Researcher: The target is ribonuclease M5 from Lactobacillales: MTKIKEVIVVEGRDDTARLHQVLGAVDTIETHGSAIDANTLALIKKAQSQRGVIVLTDPDFNGDRIRRIIVQQVPGVKQAFLRRQDAVPPHHHGSLGLEHASAAVIQQALQAVWTPQKATTTRLLTQSELVELGLSGHPQARQLREQIGDLLHIGYANAKQLPQRLQMFGISLAQVQAAVAQARKGKHGS

The starting binder is a nanobody: QVQLQESGGGLVQPGGSLRLSCAASGFGFSDEYMYWVRQAPEKGLEWVSTISDDGGKIYYKDSVKGRFTVSRDNAKNTLYLQMNSLKPEDAAQYYCATSVKRDNFSYYYRGQGTQVTVSS

The predicted pose of the binder on its target:
Amino acid sequence: MTKIKEVIVVEGRDDTARLHQVLGAVDTIETHGSAIDANTLALIKKAQSQRGVIVLTDPDFNGDRIRRIIVQQVPGVKQAFLRRQDAVPPHHHGSLGLEHASAAVIQQALQAVWTPQKATTTRLLTQSELVELGLSGHPQARQLREQIGDLLHIGYANAKQLPQRLQMFGISLAQVQAAVAQARKGKHGS
Amino acid sequence: QVQLQESGGGLVQPGGSLRLSCAASGFGFSDEYMYWVRQAPEKGLEWVSTISDDGGKIYYKDSVKGRFTVSRDNAKNTLYLQMNSLKPEDAAQYYCATSVKRDNFSYYYRGQGTQVTVSS
């Protein structure tokens, strides 16, 4: 297991326990509850300045709300995303959660963001390029955006959000083209 | 001041049993989840088992299910791992670990370890 430098922000102690199962030596900040308070935000800001922070929340409404608050108020945090189907509780009892995701899923989500990269010159894709790729302005565009979000580990983004999300993760046009091709191959061959 | 000290390792034959103990101090043991992890020569650290603060949630790595039993005694601040039907691939340095929460920040700690050797 590769030790993660960053502090990981999660929702609760079961998430921390799951990360110890998968990663071993990792430090976390637990937000607890439906709202993130000022003391927790200050702790996240401090951790970001000292070590860097990765936000890894449940793929549900509460987790998305917590993520938005942190991203808005703490510049430069990294974001890791889980798919909803990878966070389903056993026997459909309980809520979606990081603690239910497999080790491989968690490792993939974190590997997509934890490896340091040089400052990227990745440009924003234009809306015209999204249309050409089938990611906007087409009946199946939403479904395709969901599929490439999973393949690229960037979560779901609507057509307006997608160019900035891709740039944030340093994903080039070529990589998007490959992900689209992969998604369409799976649709026909799976 | 968090201290975790493992004991109970040793040399056993395949199919044998060992019971590991981890004495904990310097934190609220009954408030924290505990973990067993292991490291074999030239391998990375491998998670073995998790037990919640009250013992109500217990998880095992698939390869040890049915052979290993984790338990804790919160009155004695001690974590245990009963290892039965030991195999050569179980030979490793075994560590107990925990994360201690302070102001919503969870800090990870690991003990010094105890060696388990399984000789054929």

Where do they meet?

Modeller: Every structure and outcome here is computed rather than measured. Numbering runs sequentially along each chain, not by an antibody scheme.

The site spans a target helix and a nearby strand. On the helix, target R13 forms salt bridges with binder E32 and D53, and target D14 with binder K57. Binder Y33, Y35 and W47 cover target R13, A17, H20 and Q21. The binder's CDR3 follows the target strand from D27 to E30, making backbone hydrogen bonds, and also reaches target H20.

Researcher: What does the first step, S106N in CDR3, do?

Modeller: It is predicted to bind better and becomes the running best. Serine pairs its backbone with that of target T28 and hydrogen bonds to target E30. Asparagine keeps both interactions, adds a hydrogen bond to T28 and rests against target T16 and T28. Its longer amide side chain probably reaches surface that serine cannot.

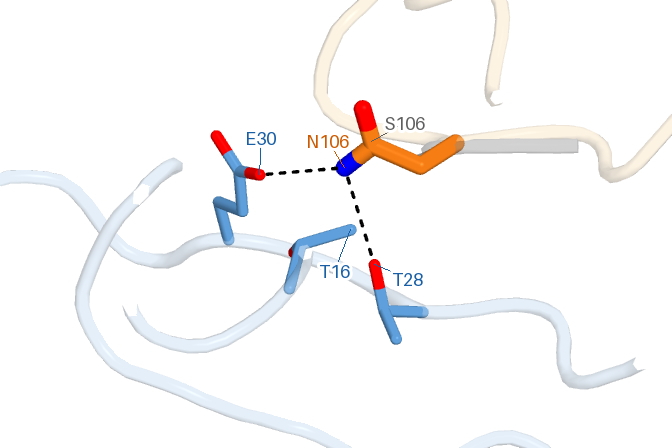
S106N near target T16, T28 and E30, with the old binder laid onto the new pose, the old side chain gray, the new one orange and target residues blue. In every panel, a dashed line is a polar contact in that particular model; only those that persist from model to model count as bonds in the text.

Researcher: And Y33R, in CDR1?

Modeller: Predicted binding is far worse, so Y33 stays. The tyrosine lies against target R13 and A17 and hydrogen bonds to target D14. With arginine, the binder cannot be placed reliably, leaving no new contacts to interpret. Losing the ring and bringing a positive charge close to R13 are both plausible causes.

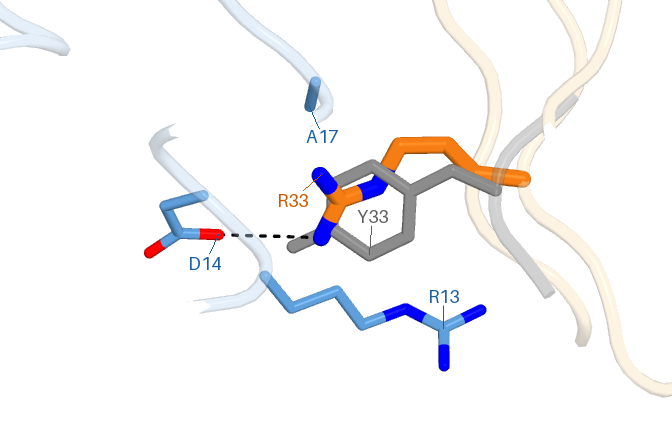
Y33R with target R13, D14 and A17.

Researcher: How does N104G in CDR3 fare?

Modeller: This variant is predicted to bind better and is carried forward. Asparagine makes a backbone pairing with target E30 and a hydrogen bond to target T40, whereas glycine only grazes target T28, I29 and L43. Next door, however, binder F105 gains contact with target A47. Glycine allows backbone angles that other residues disfavor, so the loop may settle more comfortably despite the lost bonds.

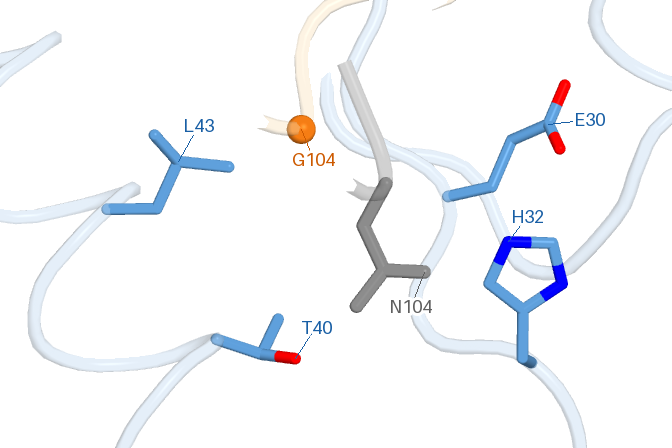
N104G with target E30, H32, T40 and L43.

Researcher: What about E32D in CDR1 together with F105I and Y107L in CDR3?

Modeller: Together they improve predicted binding, and all three join the running best. By this stage binder E32 only brushes target R13, as does the shorter aspartate. Binder F105 contacts target V7, I29, L43 and A47, while isoleucine keeps just I29 and L43. At binder position 107, leucine sits against target D27, which tyrosine hardly reaches. Smaller aliphatic side chains may fit more neatly along the strand, but no single substitution can take the credit.

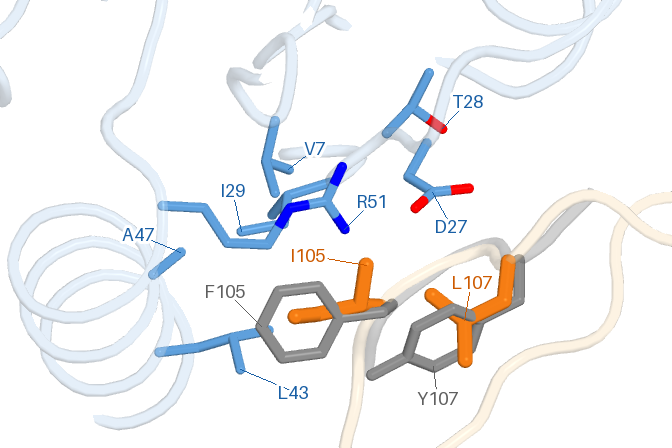
F105I and Y107L with target V7, D27, T28, I29, L43, A47 and R51.

Researcher: What happens with Y108M, further along CDR3?

Modeller: It is predicted to bind far worse and is dropped. Both residues lie against target H20, G24 and A25 and make a backbone hydrogen bond to target D27, so the contacts do not explain the loss. Possibly the flexible methionine covers this surface less snugly than tyrosine.

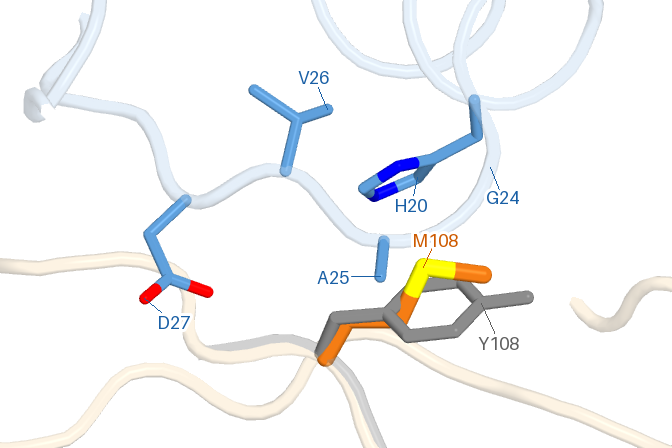
Y108M with target H20, G24, A25, V26 and D27.

Researcher: And reversing a CDR1 charge with D32R?

Modeller: Predicted binding is about the same, and the running best keeps D32. Either side chain makes only glancing contact with target R13. Arginine would be expected to repel that residue at close range, so the indifference suggests that charge at binder position 32 matters little in this design.

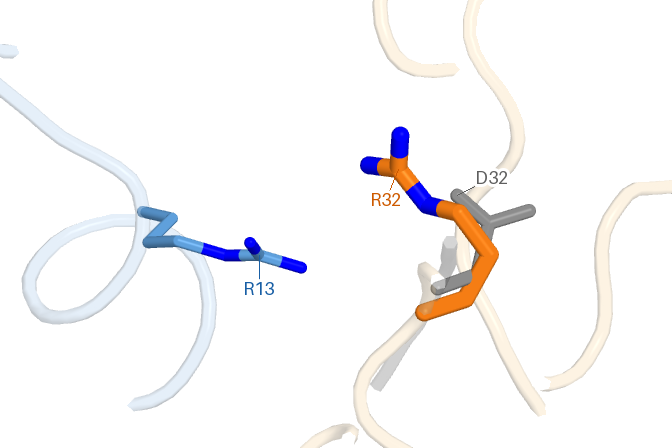
D32R with target R13.

Researcher: What does L107F do in CDR3?

Modeller: It is predicted to bind about as well, so L107 remains. Leucine and phenylalanine both rest on target D27. Neither side chain can hydrogen bond to the aspartate, and the larger ring apparently adds nothing useful to that simple surface contact.

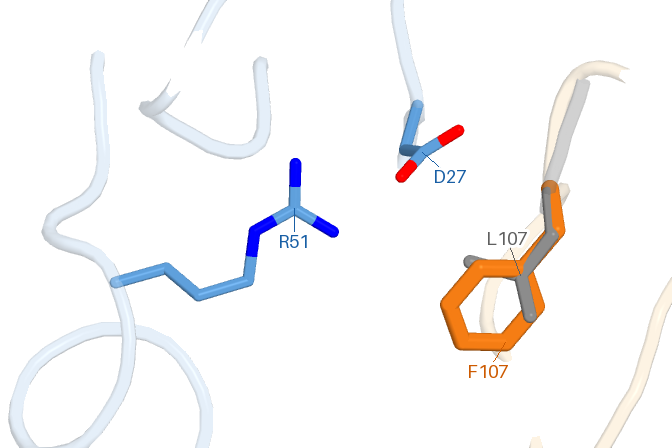
L107F with target D27 and R51.

Researcher: How about Y108P?

Modeller: That makes predicted binding far worse, and tyrosine is retained. Proline touches target A25 but gives up target H20 and G24, along with the backbone hydrogen bond to target D27. This fits its chemistry: the ring has little reach, and its backbone nitrogen has no hydrogen to donate. A new hydrogen bond from binder T50 to target Q21 does not make up the difference.

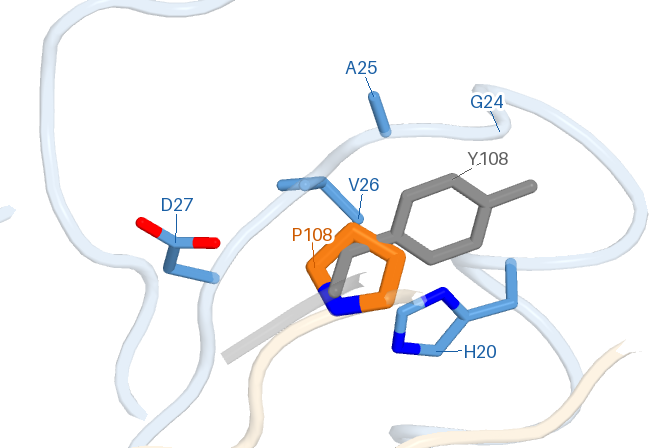
Y108P with target H20, G24, A25, V26 and D27.

Researcher: What comes of I105W in CDR3?

Modeller: The variant is predicted to bind far worse, leaving I105 in place. Tryptophan keeps isoleucine's contacts with target I29 and L43 and adds target V7, A47 and R51, while binder T50 again bonds to target Q21. Those gains do not account for the outcome. One inference is that accommodating the bulky indole strains the loop's fit along the strand, even as it touches more of the target.

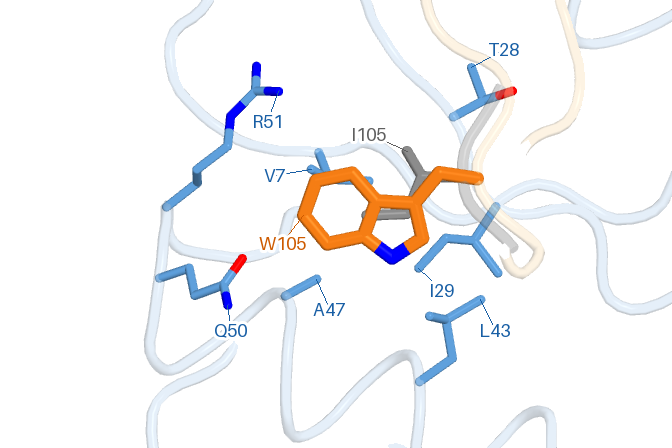
I105W with target V7, T28, I29, L43, A47, Q50 and R51.

Researcher: The next step combines Y33E, G104V and Y108T. What is the result?

Modeller: Modelled binding is far worse, and none is kept. No dependable arrangement of the complex emerges. The step removes both the ring lying on target R13 and A17 and the ring lying on target H20, G24 and A25. It also puts a branched side chain where glycine skims target I29 and L43. Any of these could hurt, and their effects cannot be separated.

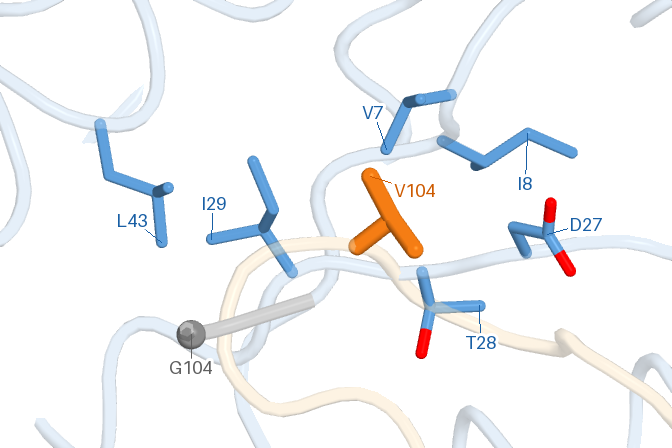
G104V, with the variant laid onto the earlier design's pose, near target V7, I8, D27, T28, I29 and L43.

Researcher: And Y35S in CDR1 with D103N and L107V in CDR3?

Modeller: This combination is predicted to bind worse, so the running best stands. Binder Y35 covers target A17 and H20, whereas the small serine holds no consistent contact. The other positions change little: residue 103 still grazes target L43, and valine meets target D27 as leucine does. Losing the ring on the helix is a plausible cause, though this step does not isolate it.

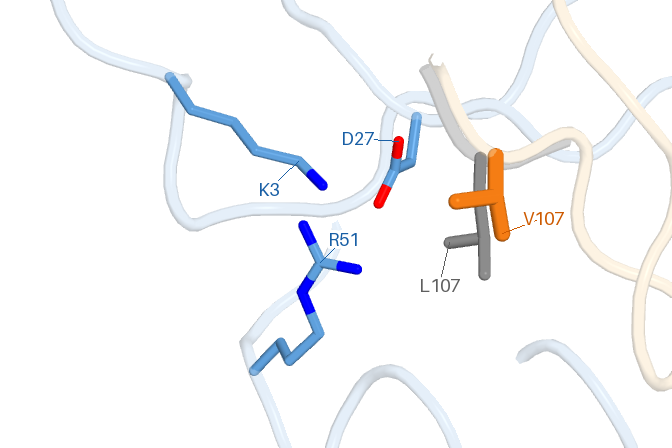
L107V with target K3, D27 and R51.

Researcher: How does Y108H compare?

Modeller: With histidine the design is predicted to bind far worse, and it is set aside. The new ring keeps target H20 and A25 and even adds a hydrogen bond to H20. The backbone bond to target D27 survives, but contact with target G24 goes. A smaller, more polar ring may be a poor cover for this patch, where glycine and alanine offer no polar side chains.

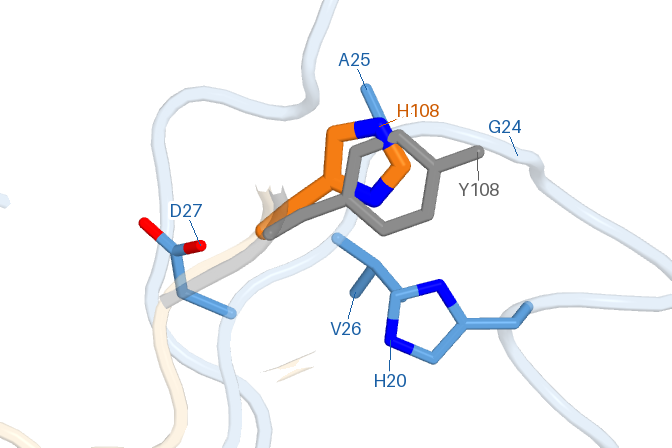
Y108H with target H20, G24, A25, V26 and D27.

Researcher: What about S99T, G104W and I105S, all in CDR3?

Modeller: They make predicted binding far worse and are not carried forward. In the running best, binder S99 hydrogen bonds to target H20, and I105 lies on target I29 and L43, with G104 close by. The variant's placement is too uncertain to read contacts from. Crowding at 104, lost hydrophobic contact at 105 or a disturbed bond at 99 could each contribute.

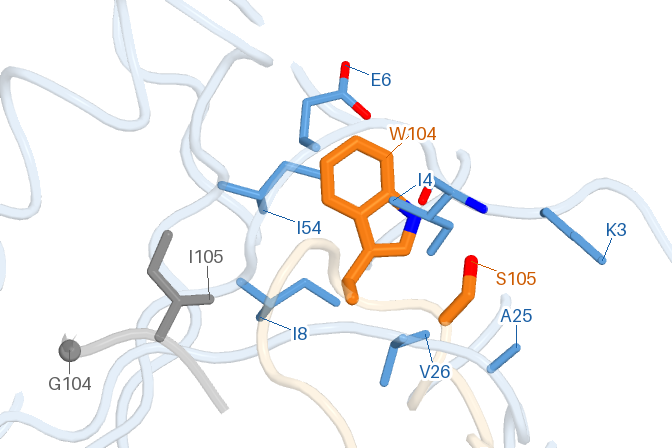
G104W and I105S, with the variant laid onto the earlier design's pose, near target K3, I4, E6, I8, A25, V26 and I54.

Researcher: And Y108F?

Modeller: It is predicted to bind worse, so Y108 stays. Phenylalanine preserves the contacts with target H20, G24 and A25 and the backbone bond to target D27. It lacks only tyrosine's hydroxyl, which suggests that this group contributes, although the contacts do not show how.

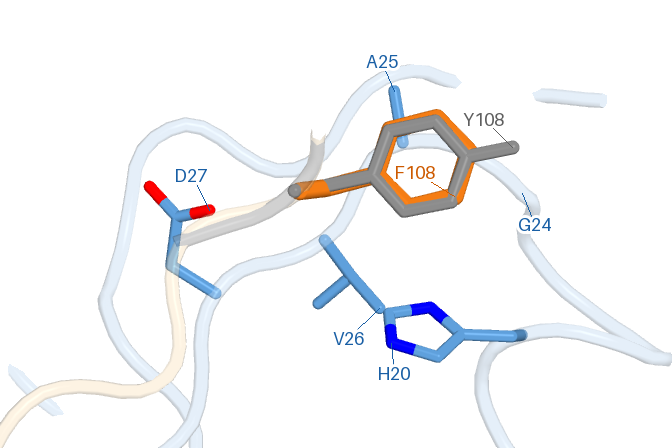
Y108F with target H20, G24, A25, V26 and D27.

Researcher: What does Y108L give?

Modeller: Worse predicted binding, with no change to the running best. Leucine holds target H20 and A25 but loses target G24 and the backbone bond to target D27. Elsewhere, binder I105 trades target L43 for V7 and D27, and binder T50 bonds to target Q21. That rearrangement might cushion the loss, but the contacts do not clearly explain why leucine costs less than methionine.

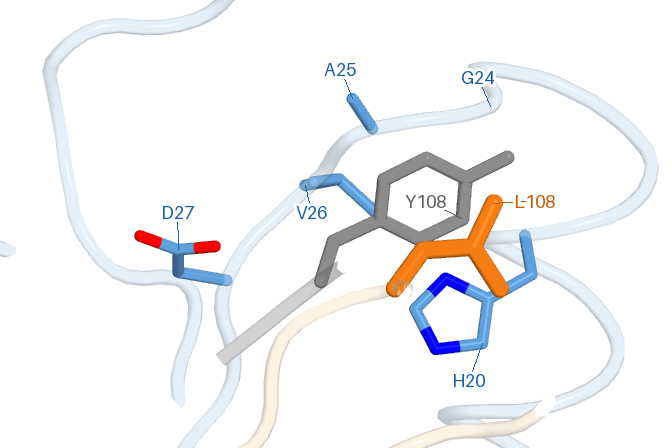
Y108L with target H20, G24, A25, V26 and D27.

Researcher: Which design ranks highest overall?

Modeller: The one from the fourth step, carrying E32D, N104G, F105I, S106N and Y107L. It is predicted to bind far better than the start, with a confidently modelled interface. Its sequence is: QVQLQESGGGLVQPGGSLRLSCAASGFGFSDDYMYWVRQAPEKGLEWVSTISDDGGKIYYKDSVKGRFTVSRDNAKNTLYLQMNSLKPEDAAQYYCATSVKRDGINLYYRGQGTQVTVSS

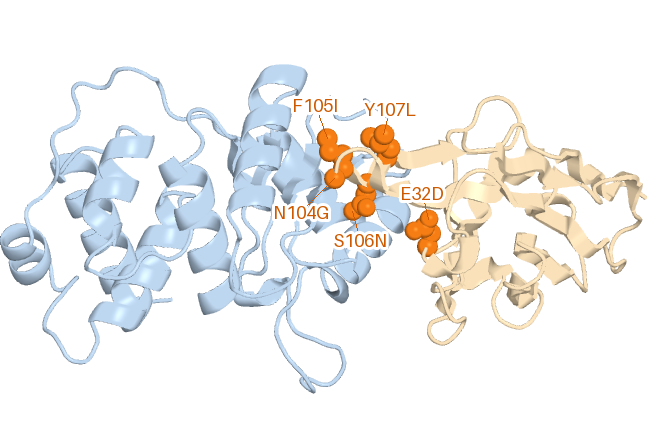
The whole final complex, with the target pale blue, the binder pale orange and side chains that differ from the start as orange spheres.

Researcher: What does this target want from a binder?

Modeller: On the target helix, the predictions favor tyrosines at binder positions 33 and 35, with more direct evidence for 33. Binder D53 and K57 complement the charges of target R13 and D14, and binder W47 covers target Q21, though these three are never varied.

Along the target strand, they favor a flexible glycine at binder position 104, a medium-sized hydrophobic residue such as isoleucine at 105, and asparagine at 106 to hydrogen bond with target T28 and E30. At binder position 108, over target H20, G24 and A25, tyrosine outranks every replacement tried. There is more freedom at binder positions 32, which accepts either charge, and 107, which accepts leucine or phenylalanine.

In the binder, the predictions disfavor arginine at 33, tryptophan at 105 and giving up Y108, even when a replacement keeps the same contacts or adds a hydrogen bond.